Changing a nanobody's interface with an Agarivorans DUF1579 protein

The target is a DUF1579 domain-containing protein from Agarivorans, possibly a single domain of it: MKLSILLLPFLLTSGLLHAQDAINLDSLIGLWGSSEDQGQSIWGYDQYNADGTINSWGTFPDSIADFRIDGRYEISGELGTTICLTISRTSHPEILPVGTQWCDQIISISEDEFVYQDPDGEQHVLYRQKVGEAYY

The binder is a 118-residue nanobody that starts as: EVQLVESGGGLVQPGGSLRLSCAASDYISKILFMGWYRQAPGKGREFVAAITSGGTTYYADSVKGRFTISRDNSKNTVYLQMNSLRAEDTAVYYCAALKATTGLTFYWGQGTQVTVSS

In silico complex, binder last:
Amino acid sequence: MKLSILLLPFLLTSGLLHAQDAINLDSLIGLWGSSEDQGQSIWGYDQYNADGTINSWGTFPDSIADFRIDGRYEISGELGTTICLTISRTSHPEILPVGTQWCDQIISISEDEFVYQDPDGEQHVLYRQKVGEAYY
Amino acid sequence: EVQLVESGGGLVQPGGSLRLSCAASDYISKILFMGWYRQAPGKGREFVAAITSGGTTYYADSVKGRFTISRDNSKNTVYLQMNSLRAEDTAVYYCAALKATTGLTFYWGQGTQVTVSS
Repeated sequence: MKLSILLLPFLLTSGLLHAQDAINLDSLIGLWGSSEDQGQSIWGYDQYNADGTINSWGTFPDSIADFRIDGRYEISGELGTTICLTISRTSHPEILPVGTQWCDQIISISEDEFVYQDPDGEQHVLYRQKVGEAYY
Repeated sequence: EVQLVESGGGLVQPGGSLRLSCAASDYISKILFMGWYRQAPGKGREFVAAITSGGTTYYADSVKGRFTISRDNSKNTVYLQMNSLRAEDTAVYYCAALKATTGLTFYWGQGTQVTVSS
């Protein structure tokens, strides 16, 4: 009797449903925060705009330098889960020159968290912030 | 998971020198800068030095002229040459790296003890 097969499809279905149900690309719009302590303190902010632009600012930990970085984001890939950022303006051209691009994979976007995976296979979390809690 | 691994800490007399090294335990793509922070007992973590992917260096005022940060361009490895060491340089020294990701990502090492004592 292969009752263990029923458990495998259930686990796979739950994983697929969670990933597909959690991805709402309209939910990307807004203010997100980078944190070393699960959102309790924020060192950097990313404003995602409906026109495809992003504005990023903050202070590198721990107070190395203030930064202002602008760019565009694009969503692509077969499942619409690839996010690519291209720098259009930077306060630190020696680190992030204009035209620098990188891409990550969106894992989920919720009311509270934006989870993505980088090309090295590591997952990262950004924490939703209230609009107006930090200014560009 | 990827970790930054520090080495080169130890006990040294005032006026002495130490060289710290930090390497990633595995490859990290798109490192934007690497640097050093330190934490003395009963104090907060403070910035020491950093070097960007473009080669620009930054130093805390307290170490400028005594410490030199450098990087091996063929490896994700940084060095901190610490000269003219003083008792106030006694701390755990942490390596840090910033990686280009959607939200920019910091990695922290476990720390290495530097003790300056006569």

The site spans target strands carrying aromatics (W43, W102, F114, Y116) and acids (D104, D118, E122), along with loop residues including E36, F60, P61, D62, E94, I95 and D120. Numbering runs sequentially along each chain, with no antibody scheme. All structures and outcomes here are in silico predictions of binding, not measurements. Each round changes the working design, meaning the best so far, and is compared with it.

Round 1 makes K30N/Y58R, which is predicted to be beneficial. In CDR1, the lysine only grazes target Q101, and the asparagine grazes target W102 and P119. In CDR2, Y58 has a hydrogen bond to target E94, while the arginine finds no lasting partner. These contacts do not explain the gain, but both changes enter the working design.

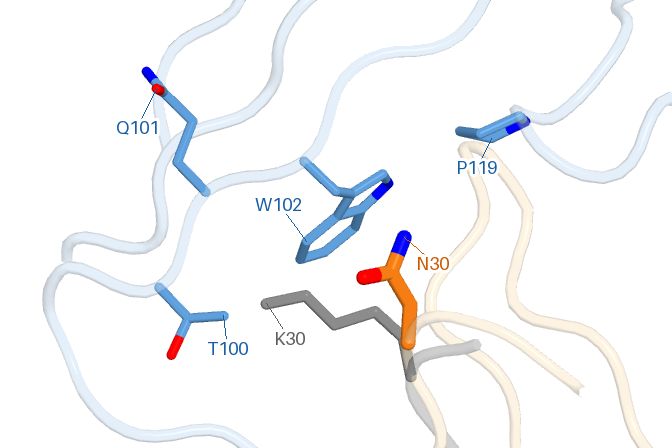
K30N near target T100, Q101, W102 and P119, with the old side chain gray, the new one orange and target residues blue. Only one of the repeated predictions is pictured each time, with dashes for its possible hydrogen bonds; the description keeps to bonds found in a majority of the models.

Round 2, T52N/L104F/Y107Q, is predicted to be deleterious. CDR2 position 52 trades packing against target E94 for a hydrogen bond to its backbone. In CDR3, phenylalanine at 104 settles against target I69, L96 and W102, where leucine sits only loosely, and glutamine at 107 loses the tyrosine's hydrogen bond to target E122. Added hydrophobic contact is not enough to carry this combination, which is dropped.

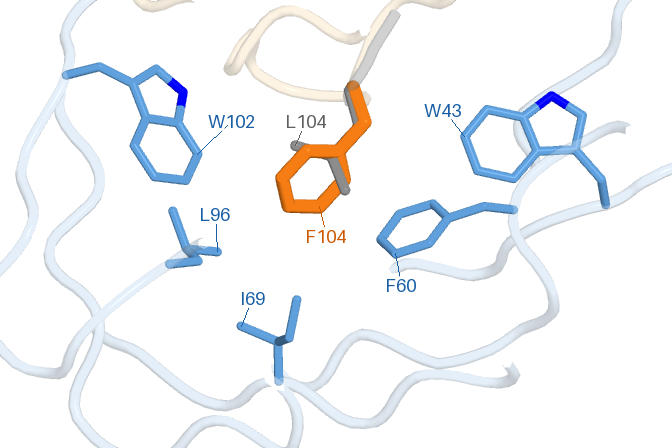
L104F among target W43, F60, I69, L96 and W102.

Round 3 tries I28V/F106Y/Y107F, and the predicted effect is neutral. CDR1 position 28 skims target D120 either way. In CDR3, residue 106 keeps target P61 and shifts from F60 to W43, while removing the hydroxyl at 107 costs the bond to target E122. Binder K99 also loses its salt bridge to that glutamate. Gains and losses may cancel, and the working design stays.

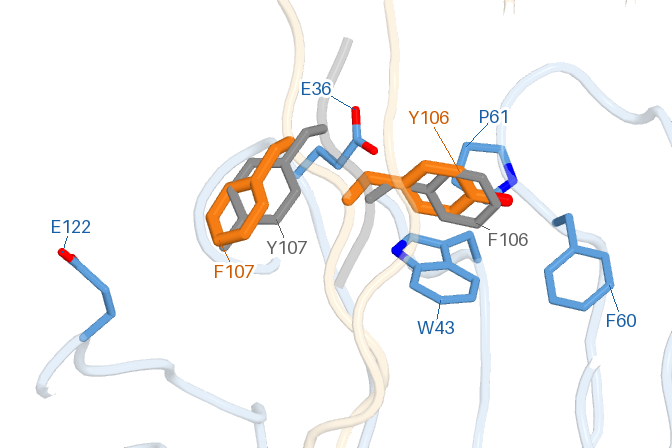
F106Y and Y107F with target E36, W43, F60, P61 and E122.

Round 4 brings S29R/K99R, predicted to be deleterious. In CDR1, S29 hydrogen bonds to target D120 through both backbone and side chain, whereas the arginine makes no stable contact. In CDR3, K99 pairs with target D118, D120 and E122, and arginine retains only the aspartates. An acidic patch invites positive charge, but fit probably matters too. Neither change is kept.

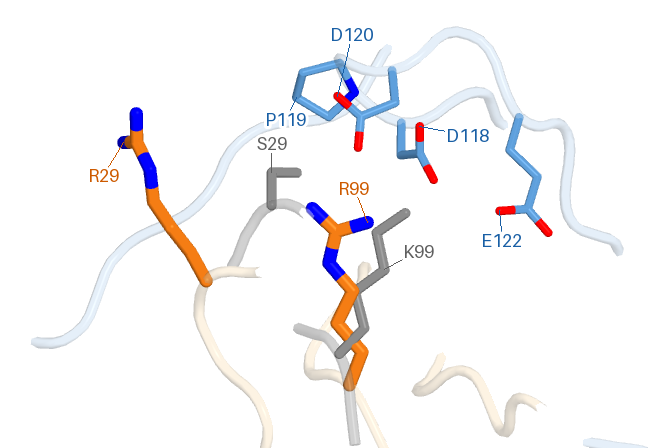
K99R and S29R beside target D118, P119, D120 and E122.

Round 5 is S29R/T102F, and the prediction is strongly deleterious. This time R29 does form a salt bridge with target D120. In CDR3, T102 lies against target F114 and Y116 and hydrogen bonds to D104. Phenylalanine loses the side-chain bond and reaches further, to target Y48, I54, I83 and L85. The ring may be too bulky for this pocket, though R29 could share the blame. The pair is discarded.

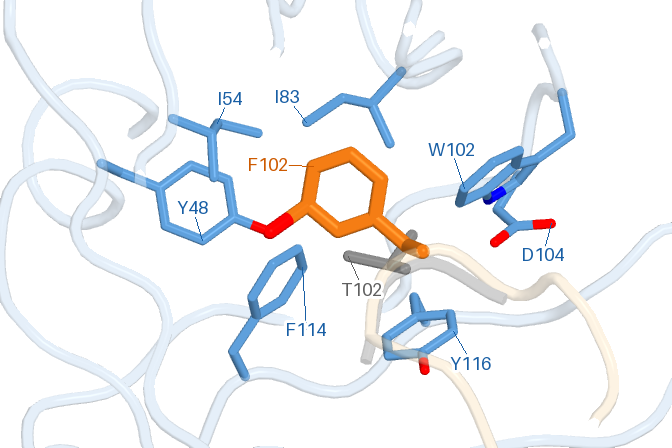
T102F among target Y48, I54, I83, D104, F114 and Y116.

Round 6, S53R/F106Y, is predicted to be beneficial. R53 in CDR2 merely brushes target T100, where serine has no regular partner. Y106 keeps the phenylalanine's packing with target F60 and P61, adds W43 and D62, and hydrogen bonds to D62. Framework Y37 and W108 also close against that aspartate. A ring with a polar tip suits this mixed surface, although F106Y is part of a neutral set in round 3, so its value may depend on its neighbors. Both changes carry forward.

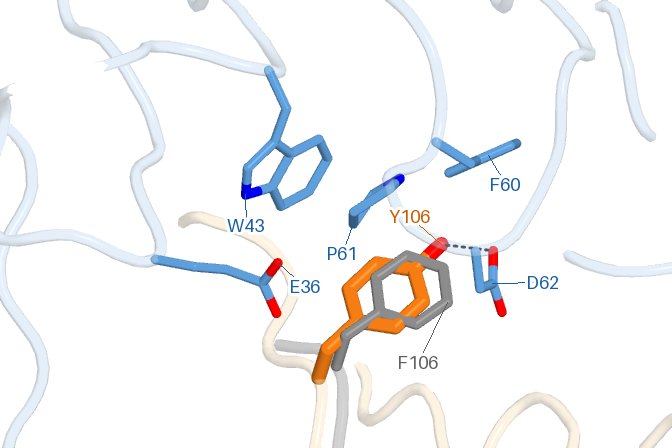
F106Y with target E36, W43, F60, P61 and D62.

Round 7 combines L32Y/K99D/T105I and is predicted to be strongly deleterious. The variant cannot be placed reliably on the target, so only the old contacts are informative. CDR1 L32 rests on target I95 and L96, K99 pairs with target D118 and D120, and CDR3 T105 hydrogen bonds to target H124. Repulsion between D99 and the target's aspartates is the natural suspect, though it is not tested alone. Nothing is retained.

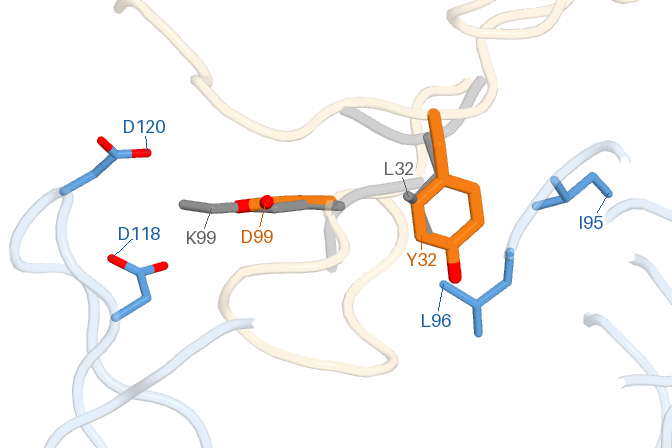
L32Y and K99D, laid onto the earlier design's pose, with target I95, L96, D118 and D120.

For round 8, G103S/Y106W, the prediction is deleterious. The backbone of CDR3 G103 hydrogen bonds to target S34 and Y116. Serine adds contact with Y116 and L126 but loses S34. Tryptophan at 106 keeps target F60 and P61 while giving up W43 and D62. Both larger residues sacrifice an existing hydrogen bond, which may explain the decline. The working design is unchanged.

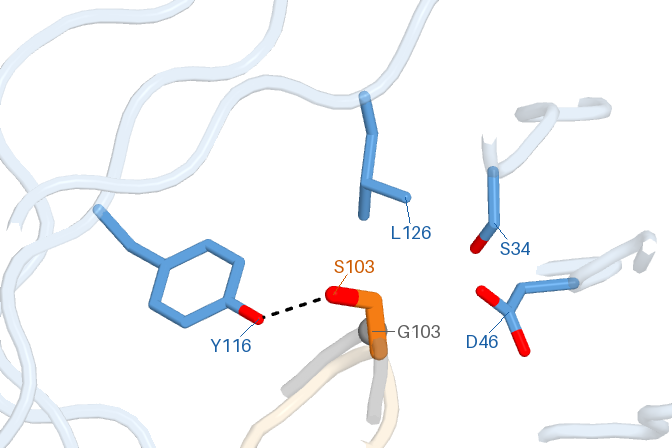
G103S near target S34, D46, Y116 and L126.

Round 9 makes F33L/A100L/T102V, a set predicted to be beneficial. CDR1 position 33 loosens its contact with target I95, and CDR3 position 100 lies against target W102 before and after. Valine at 102 gives up threonine's side-chain bond to target D104 but keeps the backbone bond, and it packs with L85 and D104 as well as F114 and Y116. Replacing a hydroxyl with a methyl at about the same size plausibly suits this largely hydrophobic pocket, though the credit is shared. All three join the working design.

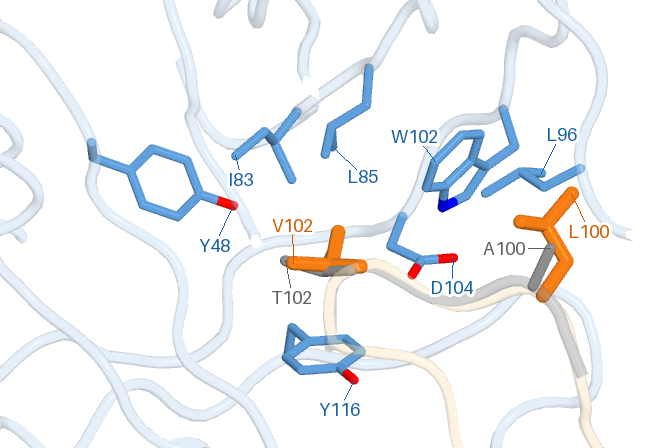
T102V and A100L with target Y48, I83, L85, L96, W102, D104 and Y116.

Round 10, L100G/G103M/T105D, comes out as strongly deleterious in the prediction. Glycine at 100 all but loses target W102. Methionine at 103 pushes in among target S34, W43, G44, D46 and L126, and the backbone bond to S34 disappears, as it does with serine. D105 preserves the contacts with target H124 but adds negative charge near an acidic surface. Any of these could hurt, and the set is rejected.

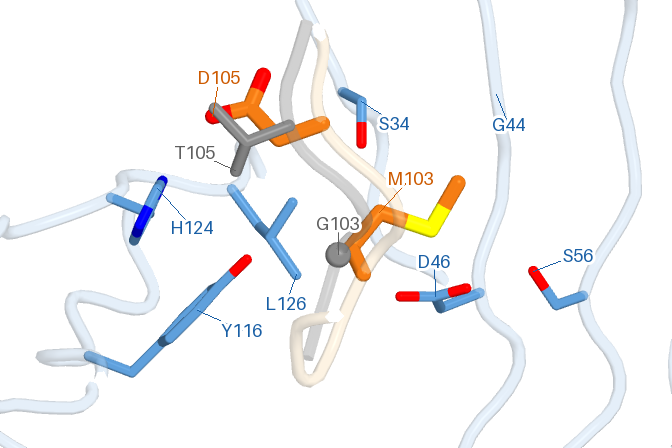
G103M and T105D with target S34, G44, D46, Y116, H124 and L126.

Round 11 tries T101S/V102T/Y106F and is predicted to be deleterious. In CDR3, serine at 101 keeps target Y116 but loses the packing with H124 and the backbone bond to W102. Threonine at 102 regains its side-chain bond to target D104, while phenylalanine at 106 lets go of target D62. The result fits a preference for V102 and Y106, with T101S as another possible cause. These changes are set aside.

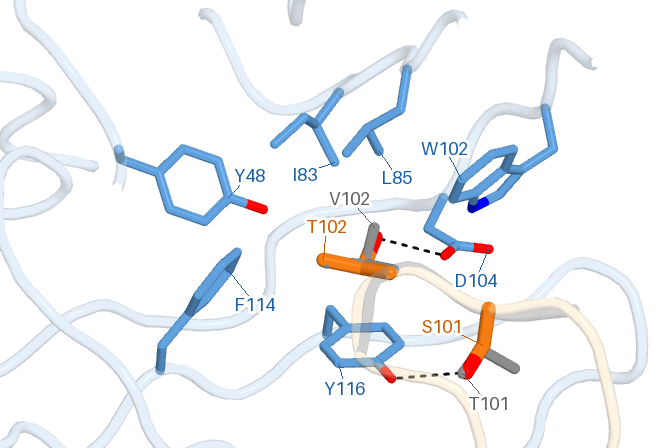
V102T and T101S with target L85, W102, D104, F114 and Y116.

In round 12, Y27R/L98F/V102F is predicted to be strongly deleterious. CDR1 position 27 stays at the fringe of target D120, and F98 in CDR3 firms up leucine's light contact with target F60 and I95. F102 extends to target I83 and W102, and its backbone bond switches from D104 to Y116. Both variants with this ring fare badly, which suggests that it crowds the pocket and displaces the loop. The working design stands.

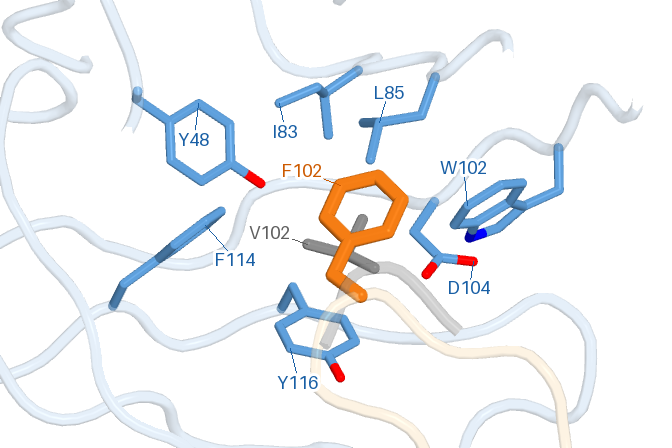
V102F among target I83, L85, W102, D104, F114 and Y116.

Round 13 is N30K/Y106R, with a neutral prediction. K30 only brushes target P119. R106 keeps target W43 and trades F60, P61 and D62 for a salt bridge with E36, which may compensate. Binder S29 also loses its bonds to target D120, so those look dispensable in this setting. The pair is not adopted.

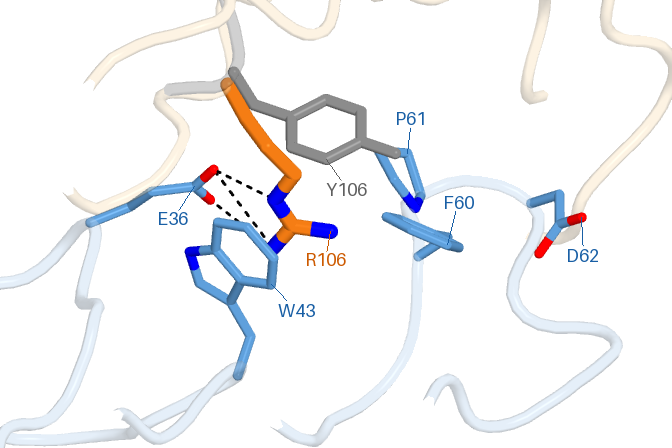
Y106R with target E36, W43, F60, P61 and D62.

Round 14, R53S/Y106R, is likewise predicted to be neutral. Neither residue at 53 holds a target contact, and R106 pairs with target E36 while lying along W43 and P61. This hints that R53 contributes little in round 6, but the working design keeps it, along with Y106.

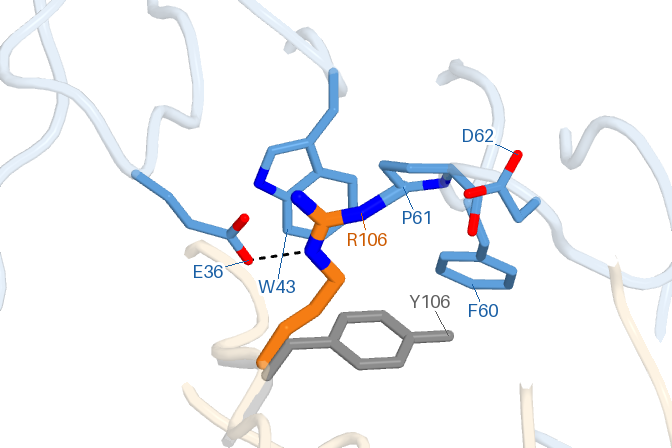
Y106R beside target E36, W43, F60, P61 and D62.

Round 15 pairs T105V/Y106R, and the predicted outcome is neutral. Valine stays against target H124 without threonine's hydrogen bond, and R106 again reaches target E36. Shape may matter more than the hydroxyl at 105. Binder G103 loses its bond to target S34 here too, so that loss alone probably does not explain rounds 8 and 10. Neither change carries forward.

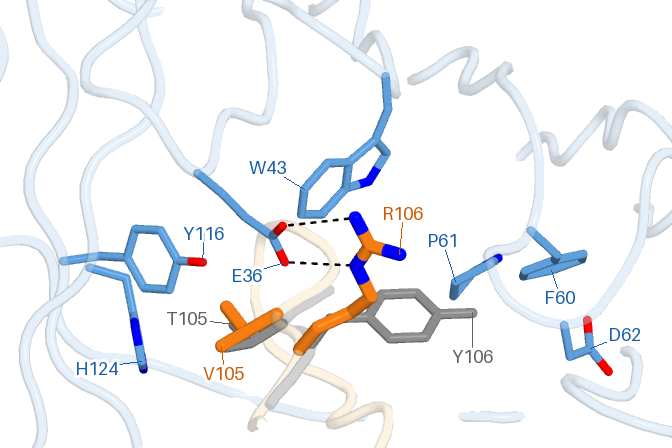
Y106R and T105V with target E36, W43, P61, D62, Y116 and H124.

Round 16 makes T56I/Y106R, predicted to be neutral. CDR2 position 56 only skims target E94 with either side chain, and R106 repeats its salt bridge to target E36. Neutral results with several different partners suggest that arginine is a fair substitute for tyrosine at 106. The working design remains as it is.

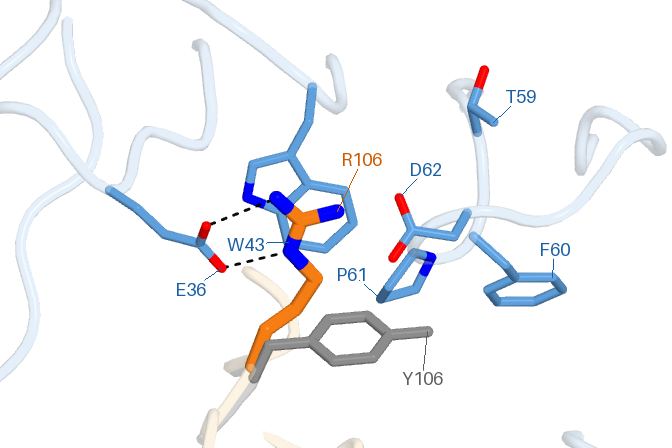
Y106R near target E36, W43, T59, F60, P61 and D62.

Round 17, Y27K/K99Y/V102A, is predicted to be strongly deleterious. Position 27 remains peripheral to target D120. Y99 touches target D118 and hydrogen bonds to D120 but cannot replace lysine's salt bridges. A102 keeps the backbone bond to target D104 and contact with Y116, yet no longer reaches L85 or F114. Lost charge pairing and an underfilled pocket are both plausible causes, and the set is dropped.

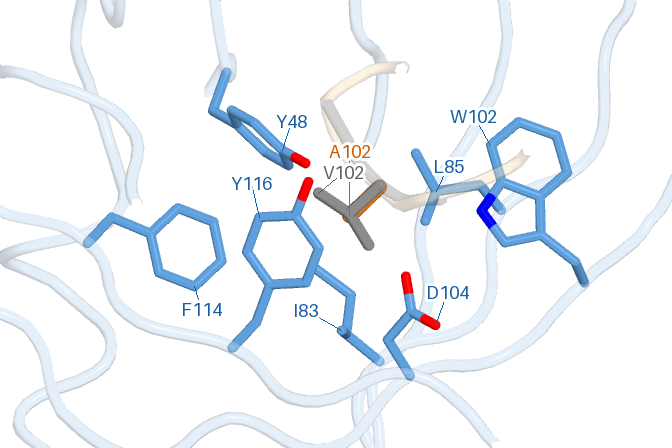
V102A among target L85, W102, D104, F114 and Y116.

The best design overall comes from round 9 and carries K30N/F33L/S53R/Y58R/A100L/T102V/F106Y. It has a confidently modelled interface and is predicted to bind far better than the start: EVQLVESGGGLVQPGGSLRLSCAASDYISNILLMGWYRQAPGKGREFVAAITRGGTTRYADSVKGRFTISRDNSKNTVYLQMNSLRAEDTAVYYCAALKLTVGLTYYWGQGTQVTVSS

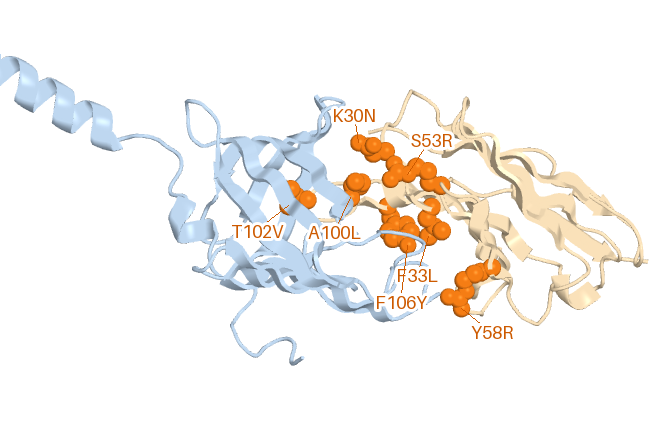
The final complex, target pale blue and binder pale orange, with side chains that differ from the start as orange spheres.

With no change tested alone, the lessons are inferences, but the predictions favor an interface carried by CDR3. They favor lysine at binder 99 facing target D118, D120 and E122, leucine at 100 against target W102, and threonine at 101 against target Y116 and H124. Binder 102 does best as a compact, branched hydrophobe like valine among target L85, F114 and Y116, followed by glycine at 103. Threonine or valine at 105 suits target H124. At 106, a polar tip that reaches an acid is preferred, either tyrosine to target D62 or arginine to E36. Binder S29 and Y107 add hydrogen bonds along the acidic patch, and framework Y37 and W108 flank target D62.

The predictions argue against removing or reversing the charge at 99, putting phenylalanine or alanine at 102, and adding a side chain at 103. Extra contact is no guarantee either, since several of the poorest variants touch more of the target at the changed position.